# Editing an antibody against a staphylococcal pentapeptide repeat protein

The target was a pentapeptide repeat-containing protein from Staphylococcus, or possibly one domain of it: MKIQQPKISANLELKKLEEIFQDEDDIVEVAKIENANLSNKVLQRFVVYGSYIKDCDFSNSDLGRADFTDVIFENCDFSNAKMDHGSIHRVTFKNCRMTGTLFNYMRFGNIIFDEVKADFISVVDSK

The starting binder was an antibody Fv, made of heavy and light variable domains: VH: EVQLVESGGGLVKPGGSLKLSCTASGFTFSKAHMSWVRQTPEKRLEWVAFIDNKGNEKYYPDTVKGRFTISRDNAENTLYLQMSSLKSEDTAIYYCARRQRGALAYWGLGTTLTVSS VL: DIQMTQSPSSLSASLGGRVTITCKASQDVGFRVAWYQHKPGKGPRLLIHYADELAPGIPSRFSGSGSGRDYSFSISNLEPEDVATYYCLQLTLYKSFGAGTKLELK

Predicted complex (target, then binder):
Amino acid sequence: MKIQQPKISANLELKKLEEIFQDEDDIVEVAKIENANLSNKVLQRFVVYGSYIKDCDFSNSDLGRADFTDVIFENCDFSNAKMDHGSIHRVTFKNCRMTGTLFNYMRFGNIIFDEVKADFISVVDSK
Amino acid sequence: EVQLVESGGGLVKPGGSLKLSCTASGFTFSKAHMSWVRQTPEKRLEWVAFIDNKGNEKYYPDTVKGRFTISRDNAENTLYLQMSSLKSEDTAIYYCARRQRGALAYWGLGTTLTVSS
Amino acid sequence: DIQMTQSPSSLSASLGGRVTITCKASQDVGFRVAWYQHKPGKGPRLLIHYADELAPGIPSRFSGSGSGRDYSFSISNLEPEDVATYYCLQLTLYKSFGAGTKLELK
């Protein structure tokens, strides 16, 4: 059985997350995001698709009901992030810290973990 | 207070060209991503163009790619759709729409294009 | 590329009743589905955002649910002004609509 890879354009524009959040359309789509600090943030229903996310800090964030599709996260910290009730499909986590991350009641598919630290991760009633 | 007013529709023969306009008010146009959507005589809705707030990124479905060009003038709060090589299948009501969190949240009343011999 | 298969194509229901409309996506789109009401001579009206979020000013008798590939939209306590055509929309950059469901009262 073959894991489907994230479907990401070869030519992604580098965008700054603070600029996206200042626009009235605050989703991350078809973009490269680097070096964002979102630790301890409440980002309920956060949407990322078709994107490459590198060197970002999501530790202790509330990412409940997040929608991640066709994403590569590289060198990101999800320690103690709450991602319950979300949807993650065709996502690669490369060199990410996921200690204590909550993934309860999730919809999963085609996820790759490459060099991930995931001690104390919680996955309850996920599909 | 959000208003989107389309204009420029009409009757055109196959192979012809036409440019639609959409004048926006009641919001900061230069911060909004915009789209054109059309309704066919069969009552189907079809997205036909997208432009980001700065006019740097433009996307089209294959059905109109190469024939339609979306553009905007942020100083005049106006969105445009330049259509060429028109076909009978392009007959539709064309709507200007403001995107918000990925959805098409605000729409105009539409302008009608008829492509007929 | 994403196809939205909407059913049924038409419905007839009584005042005060309840109807349910479904959309199936050809691939997983997470929660990225919206529902619209469309009446002749007007632009479409956003009812439900991100599968289950009621748009501002929309009565709670409208509701949505679903994720992944399977989405449902319901109207309870049907009123005469609900006579319209309803559409689902998947919200990726390359947007695609369902074919629509025409609602009539009997």

Numbering runs sequentially along each chain, without an antibody numbering scheme. All structures and effects on binding were computed by a prediction model, not measured.

In the starting complex, the heavy chain faced an acidic target loop containing Asp23, Glu24 and Asp25. The light chain lay across target strands bearing Val47, Tyr49, Asp67, Thr69, Ser87 and His89, and also reached the target's Arg45, Arg65 and Arg107. Each variant was built on the best design so far and compared with it.

## The acidic loop and the strand face

The first variant combined heavy R99S + light G30Y + light R32Y. Heavy Arg99, in CDR-H3, had formed salt bridges with target Asp25 and Glu29. In CDR-L1, light Gly30 had grazed target Asp67 and Ser87, while light Arg32 had paired with target Asp67 and hydrogen-bonded to target Thr69. In the prediction, this variant seemed to bind far less strongly than the starting design. No reliable pose emerged. Removing two arginines from acidic partners and putting a ring in place of glycine were both plausible causes.

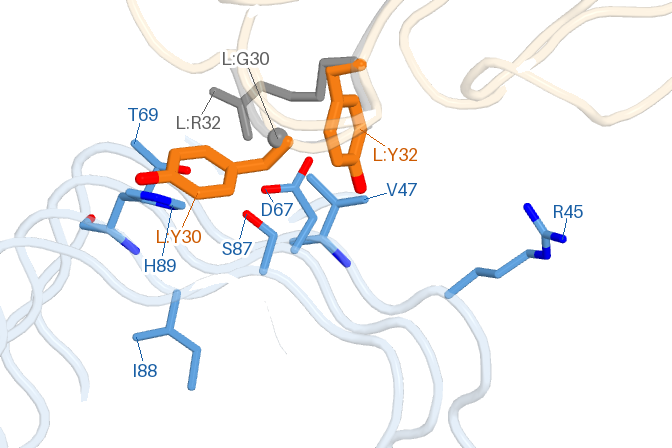
Light R32Y and G30Y are laid onto the earlier pose near target Asp67, Thr69 and Ser87, with old side chains gray, new ones orange and target residues blue. In every panel, a dashed line is a polar contact in that particular model; only those that persist from model to model count as bonds in the text.

Light T92L changed a CDR-L3 threonine that had only brushed target Tyr49. The variant showed reduced predicted binding. Leucine packed against that tyrosine, but neighboring light Leu93 lost its backbone hydrogen bond to it. The larger side chain may have nudged the loop out of position.

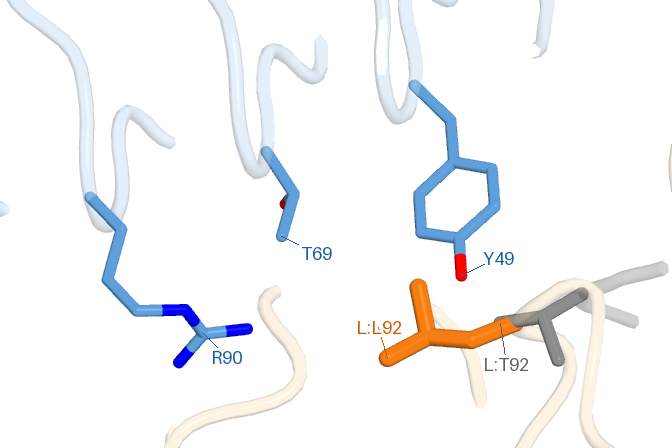
Light T92L is shown with target Tyr49, Thr69 and Arg90.

Light F31I replaced a CDR-L1 phenylalanine that had rested on target Arg65, Gly86 and Ser87, with a backbone hydrogen bond to target Asp67. Its modelled binding trailed that of the starting design. Isoleucine lay against target Ser87 and Arg107 without that bond, and polar contacts rearranged on both antibody chains. A flat ring probably suited this surface better than a branched side chain.

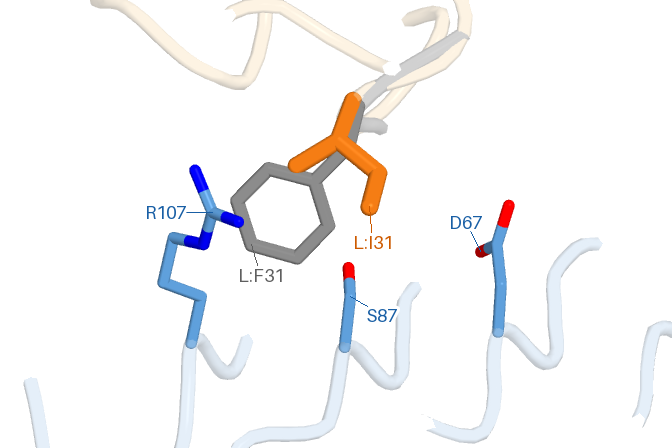
Light F31I is shown near target Asp67, Ser87 and Arg107, with the old binder laid onto the new pose.

## Charged pairs around CDR-H2 and CDR-L2

Heavy E57Q + light D52Y removed two negative charges. Heavy Glu57 had paired with target Lys15 while sitting near the like-charged target Glu13, and light Asp52 had bridged target Arg45 and Arg65. The model's output was impaired binding. The glutamine hydrogen-bonded to target Lys15 and the backbone of target Val30, but the tyrosine found no lasting partner, and light Phe31 lost much of its hold. The missing salt bridges likely outweighed any relief from repulsion.

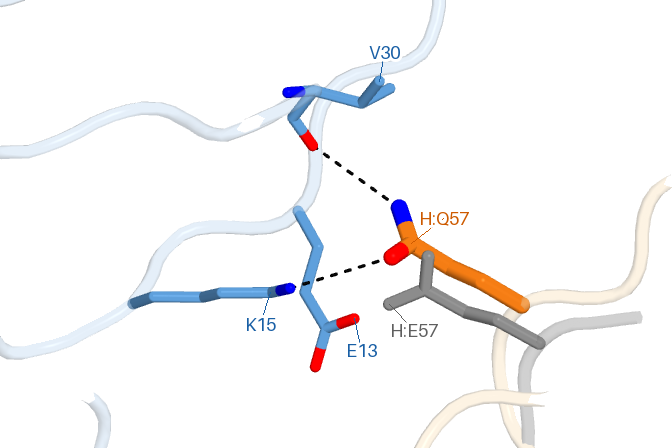
Heavy E57Q is shown with target Glu13, Lys15 and Val30.

## Around target Tyr49 and His89

Light T92S took a methyl group from the threonine at the edge of target Tyr49. The computed verdict on binding was favorable, and this became the best design so far. Serine packed on the tyrosine, light Gln27 gained a hydrogen bond to target Lys7, and light Asp28 switched its salt bridge from target Arg107 to Arg90, although light Arg32 lost some contact. Set beside the leucine result, this suggested that a short, polar residue let the light-chain loops settle more comfortably.

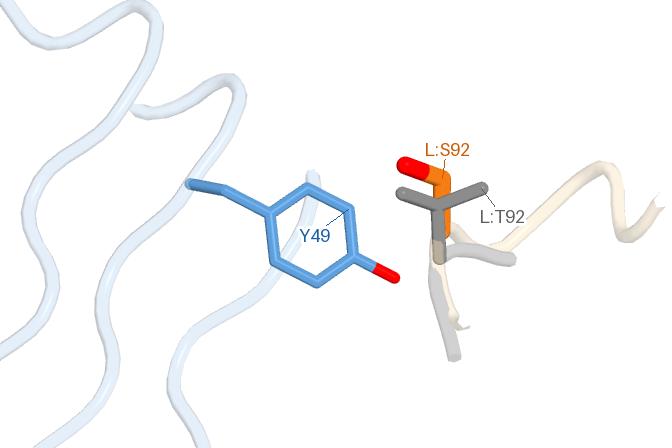
Light T92S is shown beside target Tyr49.

Next came heavy D52N + heavy Q100I + light D28A. Heavy Asp52 had made no consistent contact, and heavy Gln100 had skimmed target Glu24 and Asp25. Light Asp28 had leaned on target His89 and held target Arg90 through a salt bridge and a backbone hydrogen bond. The variant was predicted to bind more strongly than the best design so far, and all three edits were carried forward.

Alanine kept the packing and the backbone bond, while the two heavy positions gained no contacts of their own. Elsewhere, heavy His33 engaged target Asp23, and heavy Arg101 paired with target Asp26. Shedding negative charge may have eased the approach to the acidic loop, but no single edit could be credited.

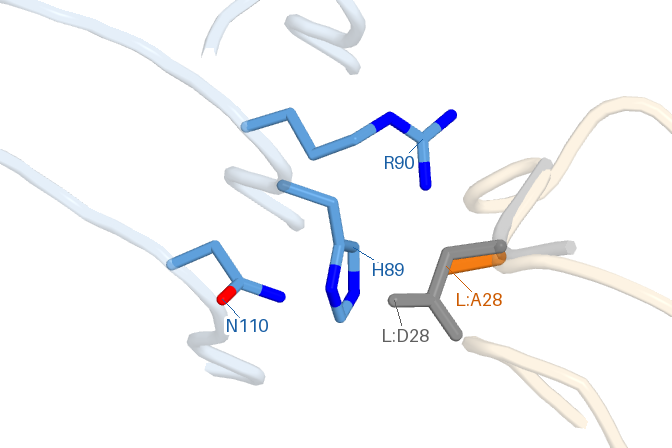
Light D28A is shown with target His89, Arg90 and Asn110.

Heavy N53L + light G30P altered two marginal contacts: heavy Asn53 near target Asp23, and light Gly30 near target Asp67, Thr69, Ser87 and His89. The variant showed sharply reduced binding in the model. Leucine remained peripheral and proline pressed on target Ser87 and His89, but light Ala28 came away from that histidine and heavy Arg101 lost target Asp26. Both variants that replaced light Gly30 fared very poorly, so the loop may need glycine's size or flexibility, though neither changed it alone.

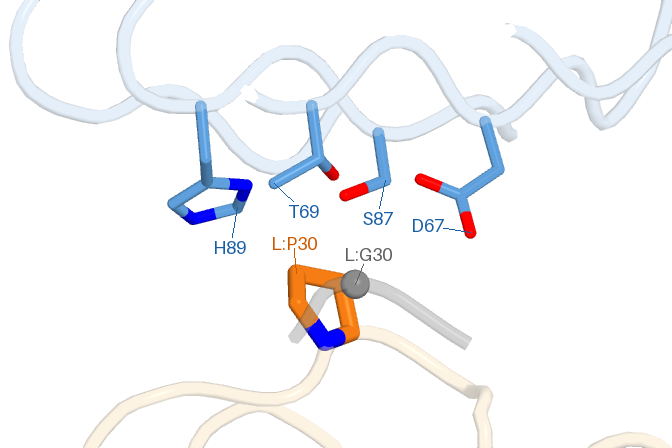
Light G30P is shown with target Asp67, Thr69, Ser87 and His89.

## CDR-H3 and the light-chain loops

In heavy R98N + light Y50V + light L93T, the original arginine had formed a salt bridge with target Glu24. Light Tyr50 had covered target Val47 and made a backbone hydrogen bond to target Arg65, and light Leu93 had made one to target Tyr49. Predicted binding trailed that of the best design so far. Threonine added hydrogen bonds to target Glu29 and Tyr49, but asparagine let go of target Glu24 and valine no longer packed on target Val47. Those losses probably outweighed the new bonds.

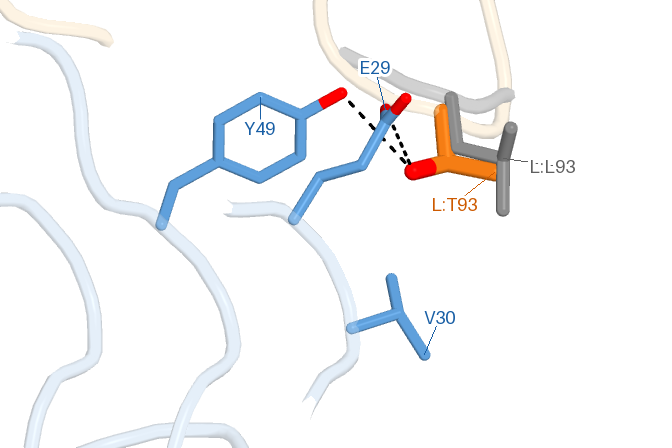
Light L93T is shown with target Glu29, Val30 and Tyr49.

Heavy R99G + light Y50F + light D52F changed, respectively, the partner of target Asp25 and Glu29, the ring on target Val47, and the partner of target Arg45 and Arg65. The model returned impaired binding. Light Phe50 kept its packing but lacked the backbone bond, while heavy Gly99 and light Phe52 made only glancing contacts. Heavy Gly102 also lost its backbone bond to target Asp25. Giving up polar contacts on both chains at once was the likely cost.

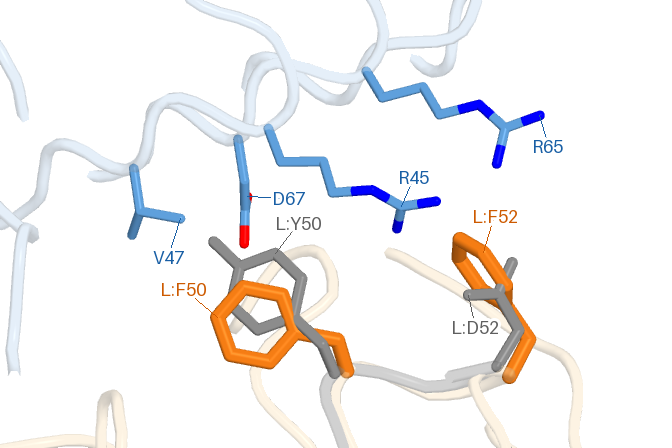
Light Y50F and D52F are shown with target Arg45, Val47, Arg65 and Asp67.

Heavy R98K + heavy R99M replaced the arginine paired with target Glu24 and the one paired with target Asp25 and Glu29. The predicted verdict was neutral, and the edits were not kept. Lysine preserved the first salt bridge, whereas methionine had no stable contact. The bridges from heavy Arg99 therefore appeared dispensable here, perhaps offset by heavy His33 bonding to target Asp25 and heavy Arg101 settling on target Ile27.

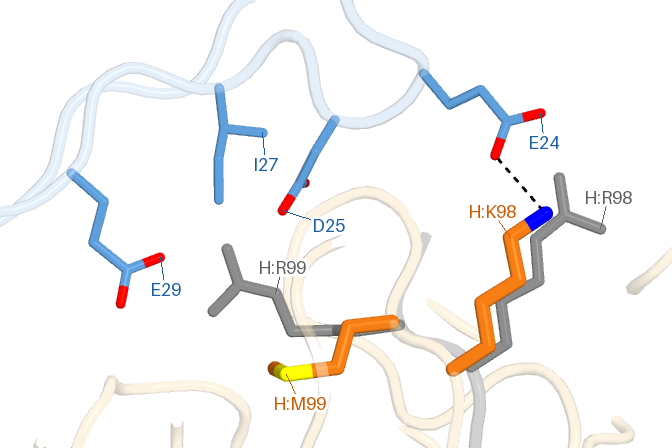
Heavy R98K and R99M are shown with target Glu24, Asp25, Ile27 and Glu29.

Heavy I100Q + light A28D restored two starting residues. Heavy Ile100 had grazed target Glu24 and Asp25, and light Ala28 had touched target His89 and bonded through its backbone to target Arg90. The variant seemed, by computation, to bind less strongly than the best design so far. Aspartate formed a salt bridge with target Arg107 but lacked the backbone bond, and heavy His33 lost target Asp23. Since heavy Asn52 was still present, at least one of heavy Ile100 and light Ala28 had apparently been helping.

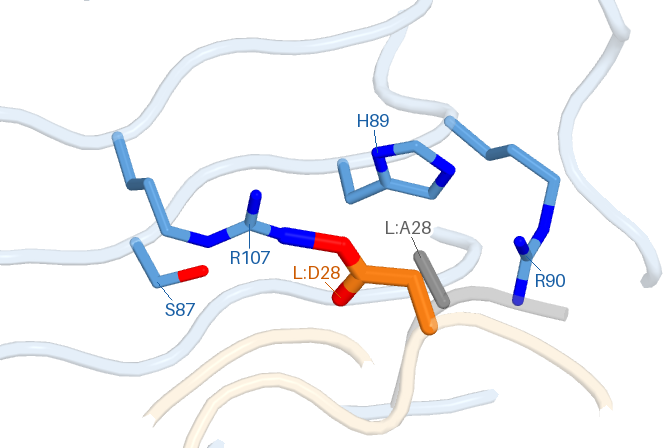
Light A28D is shown with target Ser87, His89, Arg90 and Arg107.

## The light chain at target Arg45, Tyr49 and Arg65

Light E53W + light S92M + light L93W enlarged three side chains. Light Glu53 had formed a salt bridge with target Arg45. Light Ser92 by then only brushed target Tyr49, to which light Leu93 made its backbone bond. The variant showed greatly reduced predicted binding. All three new residues found packing, variously on target Arg45, Tyr49, Thr69, Glu29 and Val30, but the salt bridge and backbone bond were gone. Hydrophobic bulk was probably a poor match for this largely polar surface.

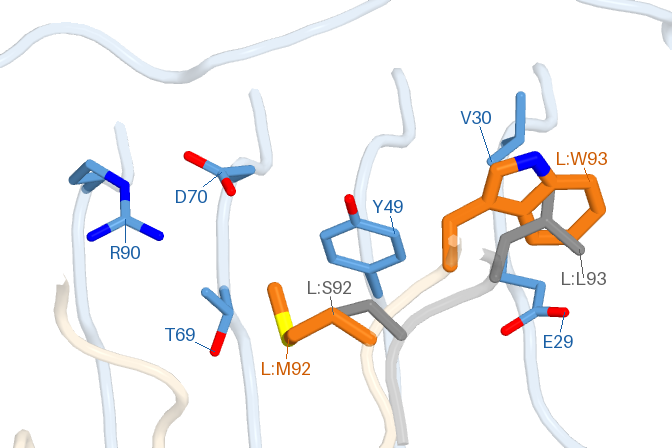
Light L93W and S92M are shown with target Glu29, Val30, Tyr49 and Thr69.

Light E53S + light S92D again changed the glutamate paired with target Arg45 and the serine beside target Tyr49. Modelled binding surpassed that of the best design so far, and both edits were kept. Light Ser53 hydrogen-bonded to the arginine, and light Asp92 packed on the tyrosine. Light Arg32 regained its packing and salt bridge with target Asp67, and heavy Arg101 met target Ile27. Short polar residues may have let the surrounding loops seat better, though the share of each edit was unknown.

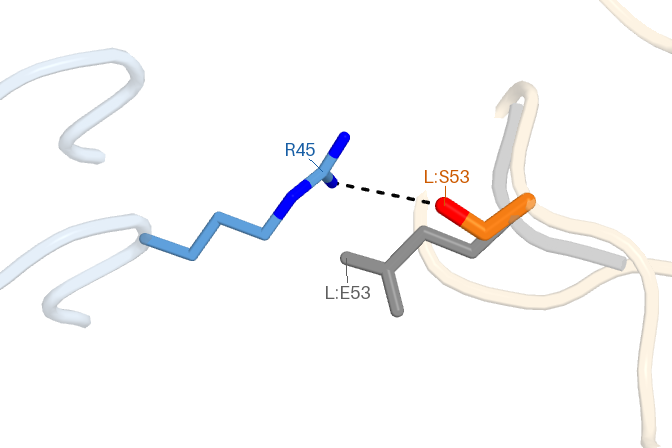
Light E53S is shown beside target Arg45.

Light F31I + light D52N + light L93F involved all three light CDRs. Light Phe31 had spread over target Arg65, Asp67, Gly86 and Ser87, light Asp52 had paired with target Arg65, and light Leu93 had bonded to target Tyr49. The model's output was severely impaired binding. Isoleucine retained only target Asp67 and asparagine had no dependable partner, while the new phenylalanine added packing on target Glu29 and Tyr49. Light F31I had already been unfavorable alone, and losing the salt bridge plausibly compounded it.

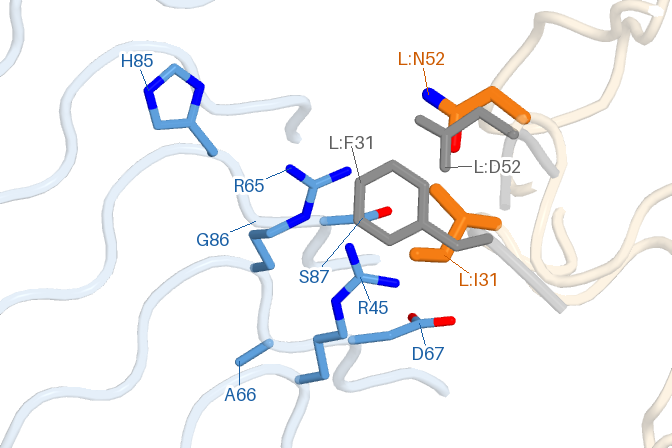
Light F31I and D52N are shown with target Arg45, Arg65, Asp67, Gly86 and Ser87.

Light D52Q + light D92R replaced the aspartates facing target Arg65 and Tyr49. The computed verdict was strongly unfavorable. Glutamine lay against target Arg65 without a charge to pair with it. The new arginine packed on target Tyr49 and bridged to target Asp70, but also came close to target Arg90. That repulsion, the added length and the lost charge pair could each have contributed.

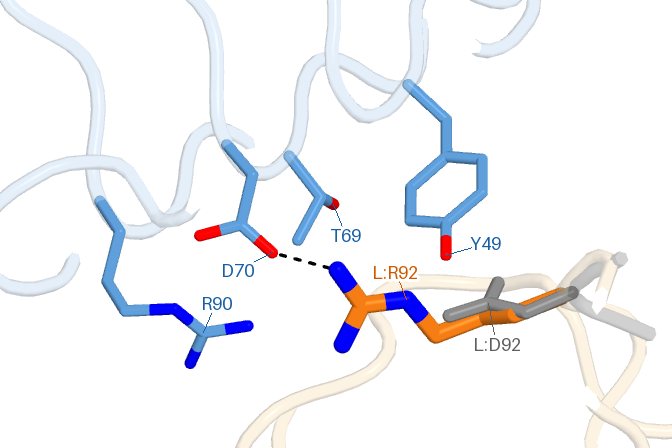
Light D92R is shown with target Tyr49, Thr69, Asp70 and Arg90.

Heavy R98N + light D52S changed the salt-bridge partners of target Glu24 and Arg65. The variant was expected to bind less strongly than the best design so far. Asparagine again made no lasting contact, while serine hydrogen-bonded to target Arg65 and light Tyr50 gained packing on target Arg45 and Arg65. These neutral contacts apparently could not replace the charge pairs.

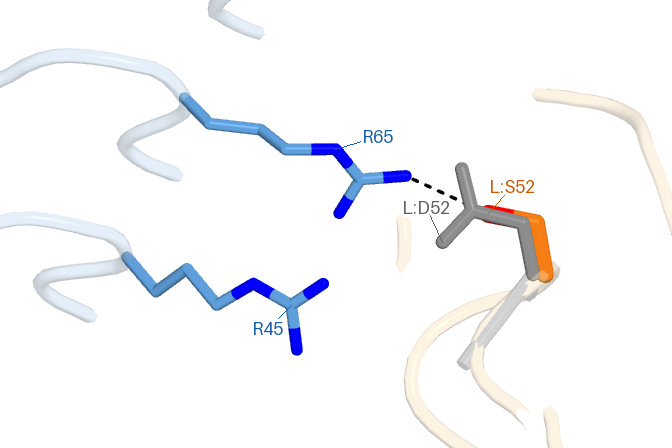
Light D52S is shown with target Arg45 and Arg65.

## The interface as a whole

The best design overall carried heavy D52N + heavy Q100I + light D28A + light E53S + light T92D: VH: EVQLVESGGGLVKPGGSLKLSCTASGFTFSKAHMSWVRQTPEKRLEWVAFINNKGNEKYYPDTVKGRFTISRDNAENTLYLQMSSLKSEDTAIYYCARRIRGALAYWGLGTTLTVSS VL: DIQMTQSPSSLSASLGGRVTITCKASQAVGFRVAWYQHKPGKGPRLLIHYADSLAPGIPSRFSGSGSGRDYSFSISNLEPEDVATYYCLQLDLYKSFGAGTKLELK

Its predicted binding was far better than that of the starting design, and its interface was modelled with confidence.

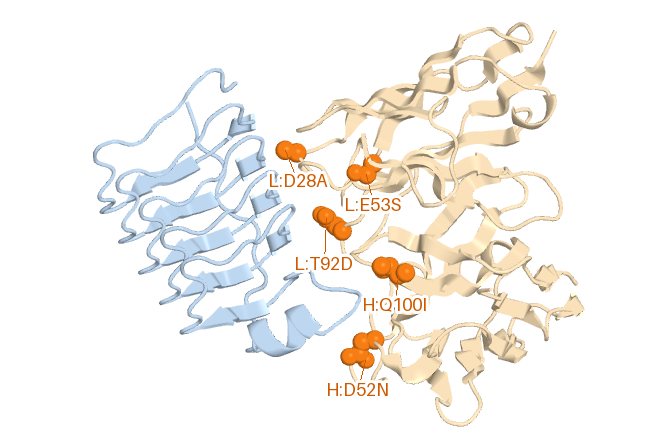
The final complex is shown with the target pale blue, the binder pale orange and the side chains that differ from the start as orange spheres.

At the target's acidic loop, the predictions favored a positively charged CDR-H3. Heavy position 98 paired with target Glu24 as either arginine or lysine, and heavy Arg101, Gly102 and His33 held the neighboring target aspartates. Heavy Arg99 was replaceable in one combination.

On the light chain, they favored the ring of Phe31, Arg32 opposite target Asp67, Tyr50 over target Val47 and Asp52 against target Arg65. Of these, only light Phe31 was tested alone, although every variant that replaced light Asp52 fared worse. They also favored small residues at light positions 28, 30 and 53, and a short polar one at light 92, with the backbone bond from light Leu93 to target Tyr49 intact.

The predictions argued against long or bulky side chains at light 30, 53 and 92, and against removing the charge at heavy 98 or light 52. Extra packing or a new salt bridge was often not enough when existing contacts were lost in exchange.